# Reading a nanobody interface on a VapC toxin

The target is a VapC family toxin from a type II toxin-antitoxin system in an unclassified Rhizobium, and the sequence shown may be one domain of it. The site is a largely helical surface with both hydrophobic and polar side chains. The binder is a nanobody of 114 residues.

Target sequence: MYLIDTNVLSEFRKLLTGRADQSFSRWFEGVAIEQLHVSVMTLFEIEYGILRLQRYDARQASVLSDWFEQAKTQMQGRIIDIDRAIALRCAALHIPDPRSRRDSFIGATALIHGLTLLTRNVGDFKGMGVEIIDPWQAPA

Starting nanobody: QVQLVESGGGLVQAEGSLRLSCLVSGDISSANILGWYRQAPGKQREFVARIFSSGSIKYADSVRGRFTISKDNSKKTLYLQMGSLQPEDTAVYYCRLLQALWYWGQGTQVTVSS

This is the structural model for those sequences.
């Protein structure tokens, strides 16, 4: 069972045009969508990016928004809210050393739900005690 | 939500033919890629054939010239015509539909006897 971050979810869009990384594509050819979970933090990041883009390129923002709506529908039941347990664990991940809040919320979500984190940014989660796989680098 | 149901598998003698079908329920109009994959016992799932919304088709080298992928949008069905079957083609065959993300079917067994 996996938690995906923004970079992973965004790379799925490149699968649609055949332009996704080949190692990434092969890794996910063995994965059912039901194994994937996503944090509301990731939904925030994508929505924020779309809203920013809308100010400069409304046509492309519309294309991304349509894709995002379909992705949210397909992920229904596997979108993880930030609850009290995740919030408290996230706080603990900043001790003794502060971290990116984005990364600590993602890491805390993975820890509380017992999920393996799929991310390209392996170093950003080092030391959190999260099991991590980089689908761009992992053997197929 | 989309569901995929494969059918048409079974036991066939070497050099025989089978036609697999994958019935797609739900909204197929936004499908960008439809494809067939297979998984032999003890092996990783591997790509067989895919058709893009553009009409472009790709085959794995191991099946090129023997298998033909096609679709019928009015019947909401993806097909795999398999010819010149060999024992190495024995596997569970899965269809896959890609929209924003993807769906897998439950698979249909193909067994090719020597």

All structures and binding effects here are computed, not measured, and may be mistaken. Residues are numbered sequentially along each chain, without an antibody numbering scheme.

In the starting model, the nanobody's CDR3 loop lies against a hydrophobic patch that includes target Phe12, Phe28, Ile33 and Met75. CDR1 meets target Leu16, while CDR2 and the framework reach target Glu29. Each design makes one substitution in the parent sequence, meaning the best sequence up to that point. Substitutions always refer to the nanobody.

## The CDR3 loop

What does Leu101→Val do to the starting nanobody?

Prediction: Computed binding goes down. In the parent sequence, Leu101 nestles among target Phe12, Ile33, Ala71, Gln74 and Met75, and its backbone hydrogen-bonds to Gln74. With valine, the model finds no reliable binding arrangement. Valine is hydrophobic too, but it is shorter and branches next to the backbone, so it probably cannot fill the same pocket.

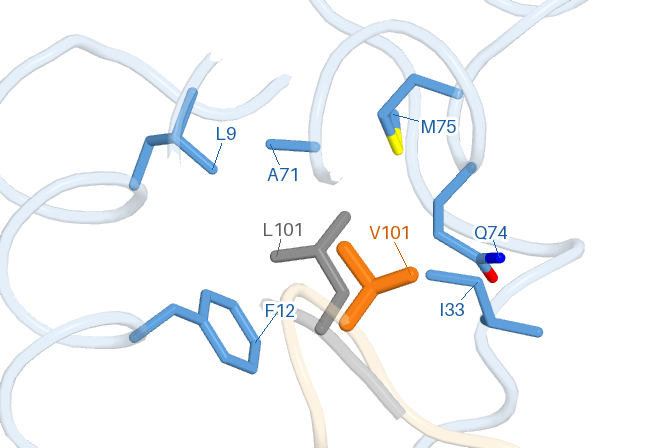
Leu101→Val near target Phe12, Ile33, Ala71, Gln74 and Met75, with the old side chain in gray, the new one in orange and target residues in blue. These views use one predicted model apiece and draw its polar contacts as dashes; the description keeps to bonds found in a majority of the models.

How does Ala100→Ser, one position earlier, compare with the parent sequence?

Prediction: It scores below the parent sequence. Ala100 rests on target Trp67, Gln70 and Ala71, and its backbone forms hydrogen bonds with Trp67 and Gln74. The serine design cannot be placed with confidence. A hydroxyl in this close contact may give up water without finding a new partner.

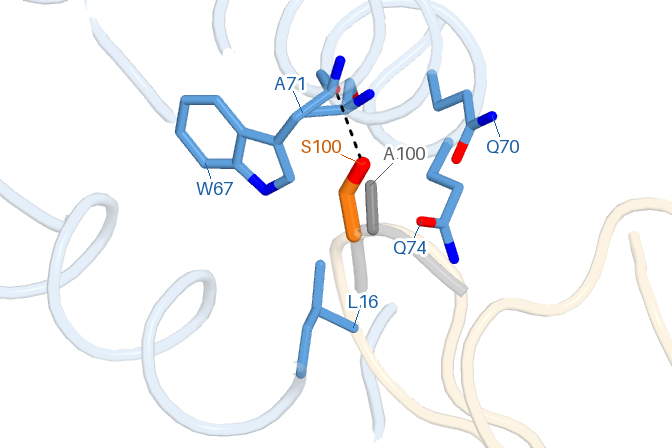
Ala100→Ser with target Trp67, Gln70, Ala71 and Gln74.

What follows from Arg96→Phe at the base of CDR3?

Prediction: The design is less likely to bind, by the model. Arg96 only grazes target Phe28 and Glu29, yet its replacement leaves the position of the nanobody uncertain. Such faint contacts do not explain the loss, though a positive charge near Glu29 may be useful.

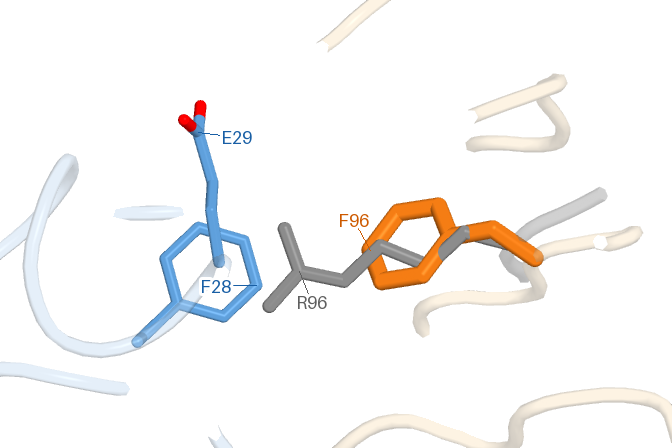
Arg96→Phe beside target Phe28 and Glu29.

How does the design carrying Ala100→Leu fare?

Prediction: It underperforms in silico. No dependable model of the complex emerges to show alanine's contacts with target Trp67, Gln70 and Ala71 surviving. With serine and leucine both unfavorable, the position appears to need a side chain that is small as well as nonpolar, letting the backbone approach its hydrogen-bond partners.

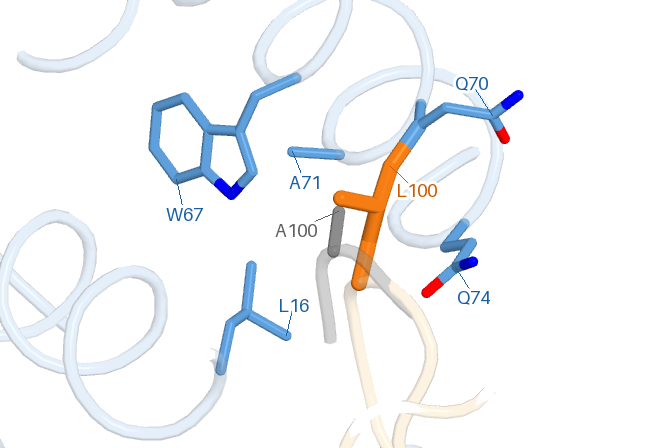
Ala100→Leu with target Trp67, Gln70, Ala71 and Gln74.

What is the effect of Gln99→Ile in the same loop?

Prediction: This is a predicted gain, and Ile99 enters the parent sequence. Both glutamine and isoleucine merely brush target Leu16, Gln70 and Gln74. The differences lie nearby: nanobody Trp102 picks up target Leu15, while nanobody Trp104 loses its contact with target Ala32. Isoleucine may help indirectly, by adjusting how the loop sits.

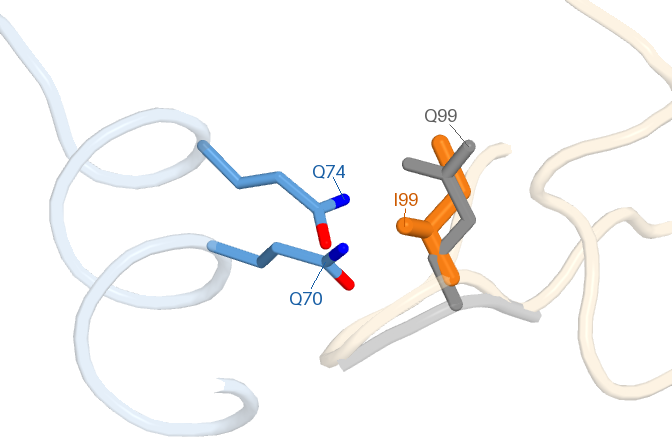
Gln99→Ile near target Gln70 and Gln74.

With Ile99 in place, what does Tyr103→Trp do?

Prediction: Computed binding goes down sharply. Tyr103 lies against target Gln74, whereas the tryptophan design has no convincing bound position. An aromatic ring alone is evidently not enough, and the larger indole may fit this spot poorly.

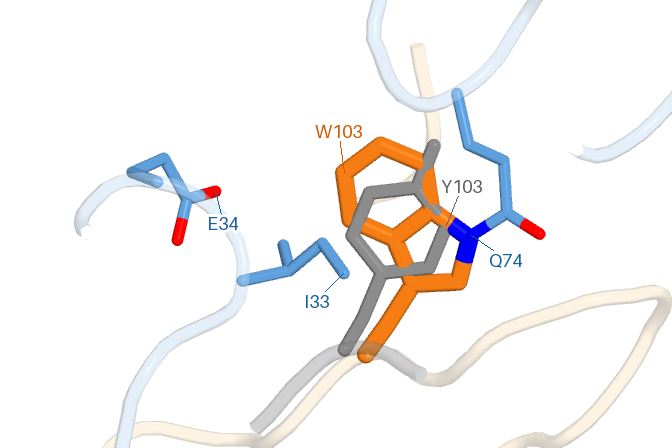
Tyr103→Trp with target Ile33, Glu34 and Gln74.

Where does Tyr103→Pro rank against the parent sequence?

Prediction: It scores far below it. The ring that meets target Gln74 is gone, and the model cannot settle on a complex. Proline also restricts the backbone and removes its amide hydrogen, which could disturb nanobody Trp102 and Trp104 on either side.

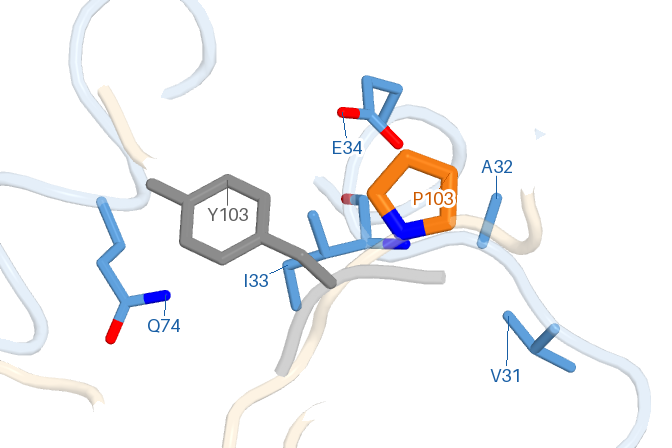
Tyr103→Pro, overlaid on the earlier design's pose, with target Val31, Ala32, Ile33, Glu34 and Gln74.

And what of Tyr103→Lys?

Prediction: The result is a predicted loss, though milder than with tryptophan or proline. Here too the bound arrangement is uncertain. Lysine could in principle pair with nearby target Glu34, but its flexible chain offers no flat face to Gln74. Together, these substitutions suggest that tyrosine's particular size and shape suit the position.

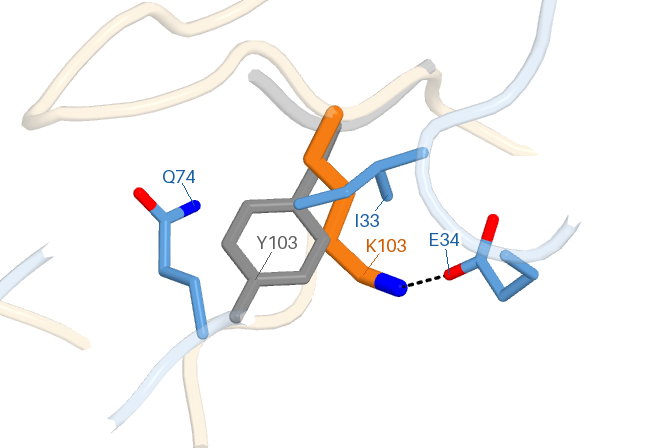
Tyr103→Lys with target Ile33, Glu34 and Gln74.

What happens with Leu101→Thr?

Prediction: The design is much less likely to bind, by the model. Leucine's contacts around target Phe12, Ile33 and Met75 give way to an unresolved complex. Threonine shares valine's short, branched shape and adds a hydroxyl, so it probably underfills the pocket while bringing polarity to a greasy surface.

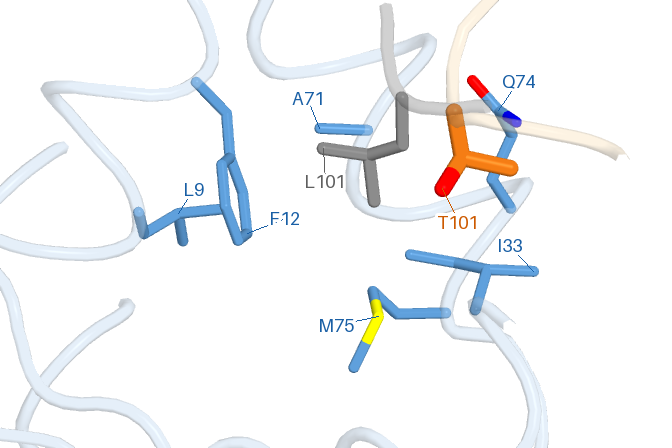
Leu101→Thr, overlaid on the earlier design's pose, with target Phe12, Ile33, Ala71, Gln74 and Met75.

## CDR1 and CDR2

How does Ile33→Val in the nanobody's CDR1 change the picture?

Prediction: Computed binding goes up markedly, and Val33 joins Ile99 in the parent sequence. Valine touches target Leu16 just as isoleucine does. What is new is that nanobody Phe52, in CDR2, now lies against target Leu16, Thr17 and Gly18. Removing one carbon at position 33 plausibly makes room for that ring to settle, so a smaller side chain can yield a broader interface.

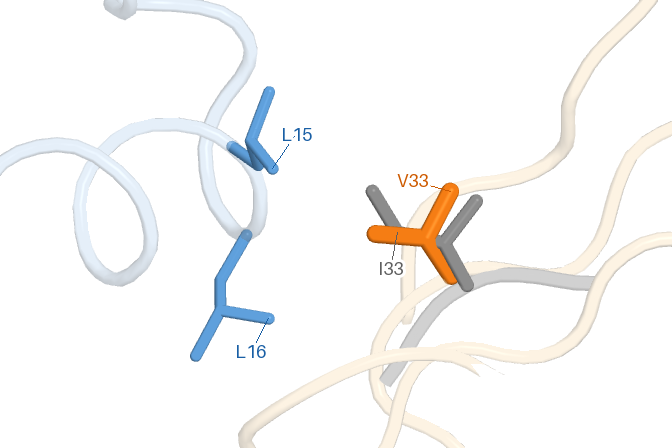
Ile33→Val in the nanobody, beside target Leu15 and Leu16.

What does Phe52→Ser in CDR2 do to this parent sequence?

Prediction: It brings a large predicted loss. Phenylalanine covers target Leu16, Thr17 and Gly18, while serine keeps no lasting contact with the target. Glycine has no side chain, so this stretch offers exposed backbone that a flat ring can lie on. Serine is probably too small to reach it.

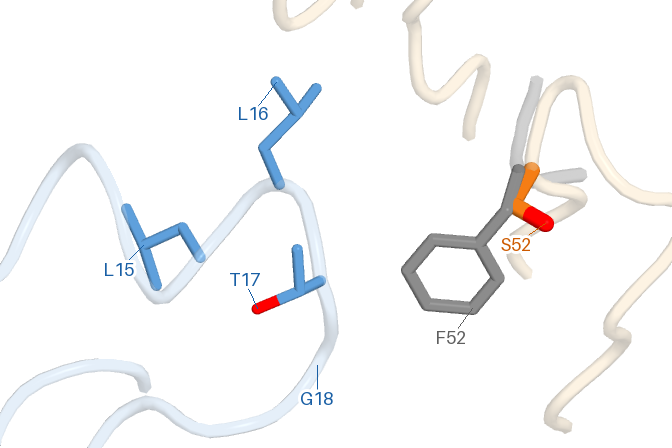
Phe52→Ser with target Leu15, Leu16, Thr17 and Gly18.

How does Lys58→Asn, farther along CDR2, perform?

Prediction: It outperforms the parent sequence in silico, so Asn58 is carried forward with Val33 and Ile99. Neither lysine nor asparagine makes a persistent contact with the target, and the contacts leave the gain unexplained. An effect on overall charge or loop shape is possible.

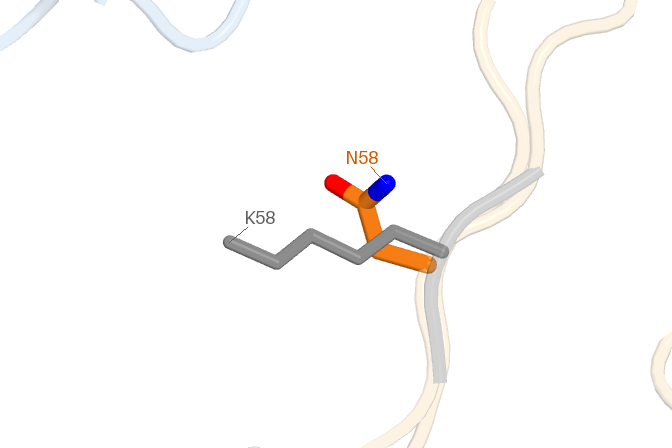
Lys58→Asn, with no target residue close enough to be drawn.

What is the outcome of Phe52→Ile?

Prediction: The design scores far below the parent sequence. Isoleucine only skims target Leu16 and gives up Thr17 and Gly18. A new hydrogen bond from nanobody Gln44 to target Arg26 does not make up the difference. Taken with the serine result, this suggests that hydrophobicity is insufficient and that the ring's reach and flatness matter.

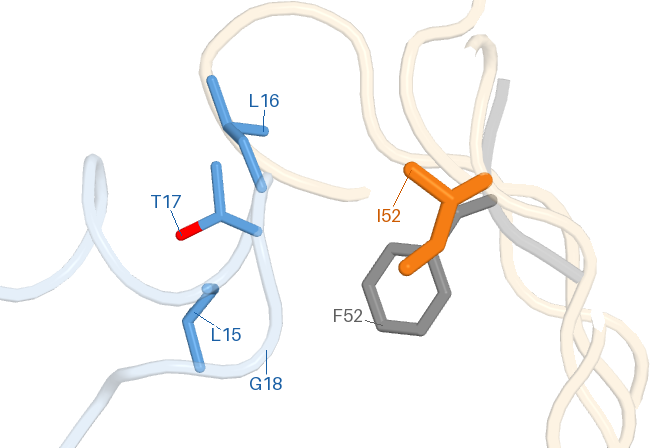
Phe52→Ile with target Leu15, Leu16, Thr17 and Gly18.

What does the model make of Arg50→Leu in CDR2?

Prediction: Computed binding goes down steeply. Arg50 forms a salt bridge with target Glu29 in the starting design but makes only a glancing contact in the current parent sequence. Even so, the leucine design lacks a trustworthy bound position. The contact alone does not account for so large a loss, but, as with Arg96, positive charge near Glu29 may count.

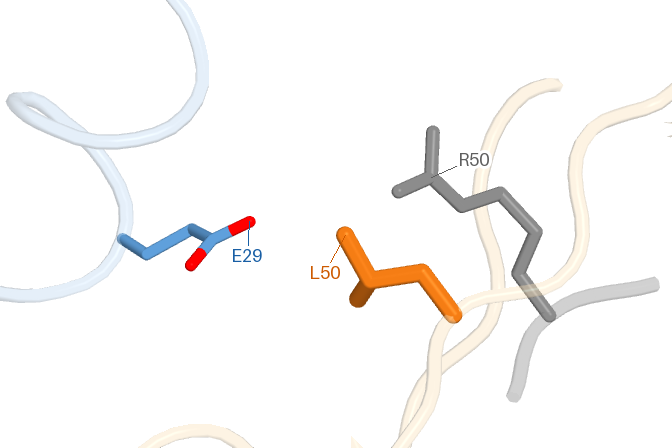
Arg50→Leu beside target Glu29.

## CDR3 and the hydrophobic patch

How does Leu101→Asn compare with the parent sequence?

Prediction: It underperforms badly in silico, and no credible complex is found. Asparagine resembles leucine in outline but presents a polar amide to target Phe12, Ile33 and Met75, which offer it little hydrogen bonding. The pocket seems to select for chemistry as well as shape.

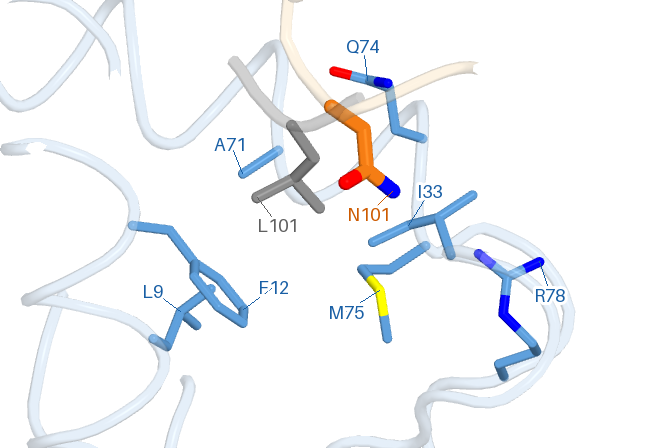
Leu101→Asn, overlaid on the earlier design's pose, with target Phe12, Ile33, Ala71, Gln74 and Met75.

What comes of Trp102→Phe?

Prediction: The design is less likely to bind, by the model. Trp102 contacts target Phe12, Leu15, Phe28, Ile33 and Leu36, and hydrogen-bonds to the backbone of Val31. Phenylalanine keeps most of that packing and adds Val31 and Ala32, but it loses Leu15 and, having no ring nitrogen, the hydrogen bond.

Other nanobody residues respond. Ile99 now leans on target Gln74, but Asn32 leaves target Leu16, Leu101 leaves target Ala71, and Ala100 loses its backbone hydrogen bond to target Trp67. Tryptophan therefore appears both to fill the patch and to hold its neighbors in position.

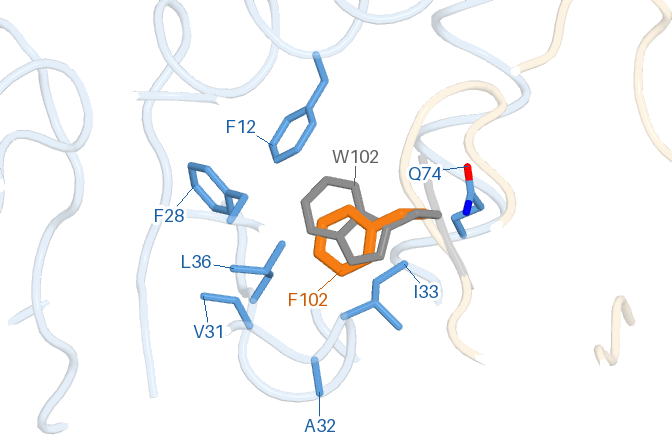
Trp102→Phe with target Phe12, Phe28, Val31, Ala32, Ile33 and Leu36.

What results from Leu101→Tyr?

Prediction: A large predicted loss results, with no well-defined placement on the target. Tyrosine's long, rigid side chain is probably too bulky for the space leucine occupies between target Phe12, Ala71 and Met75. Shorter, more polar and larger replacements all do worse here, which points to a close fit for leucine.

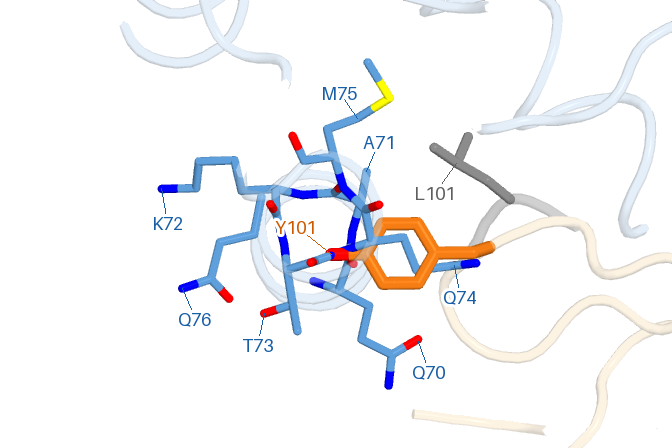
Leu101→Tyr, overlaid on the earlier design's pose, with target Gln70, Ala71, Gln74 and Met75.

## What this target wants from a binder

The best design overall carries Ile33→Val/Lys58→Asn/Gln99→Ile. It scores far above the starting nanobody in predicted binding, although its modelled interface is only moderately confident.

Final nanobody: QVQLVESGGGLVQAEGSLRLSCLVSGDISSANVLGWYRQAPGKQREFVARIFSSGSINYADSVRGRFTISKDNSKKTLYLQMGSLQPEDTAVYYCRLLIALWYWGQGTQVTVSS

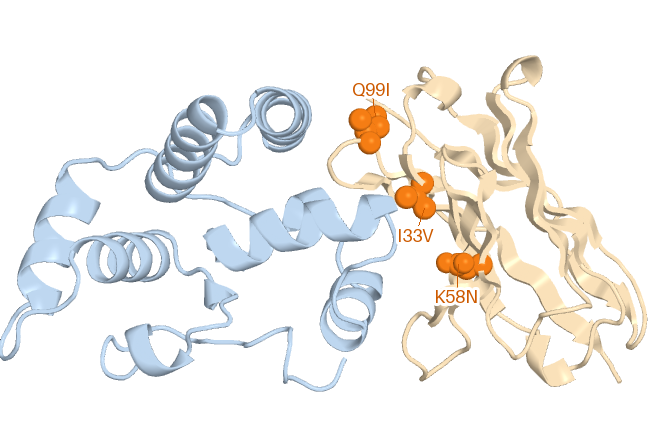
The whole final complex, with the target in pale blue, the nanobody in pale orange and the side chains that differ from the start as orange spheres.

The predictions favor an interface built on nanobody positions 100 to 103. Position 100 suits a small, nonpolar alanine against target Trp67 and Ala71. Position 101 suits leucine in the pocket by target Phe12 and Met75. Position 102 suits tryptophan, for its broad ring and its hydrogen bond to target Val31, and position 103 suits tyrosine against target Gln74. Nanobody Asn32, Tyr37, Gln44, Leu98 and Trp104 add contacts, but their contributions are untested.

Around target Leu16, Thr17 and Gly18, the model prefers phenylalanine at nanobody position 52, paired with the compact valine at 33. Ile99 and Asn58 are also favored, apparently for indirect reasons.

The predictions argue against polar or differently sized side chains at 100 and 101, a smaller ring at 102, tryptophan, proline or lysine at 103, and giving up the ring at 52. They also disfavor hydrophobic replacements for Arg50 and Arg96 near target Glu29, however faint those contacts look.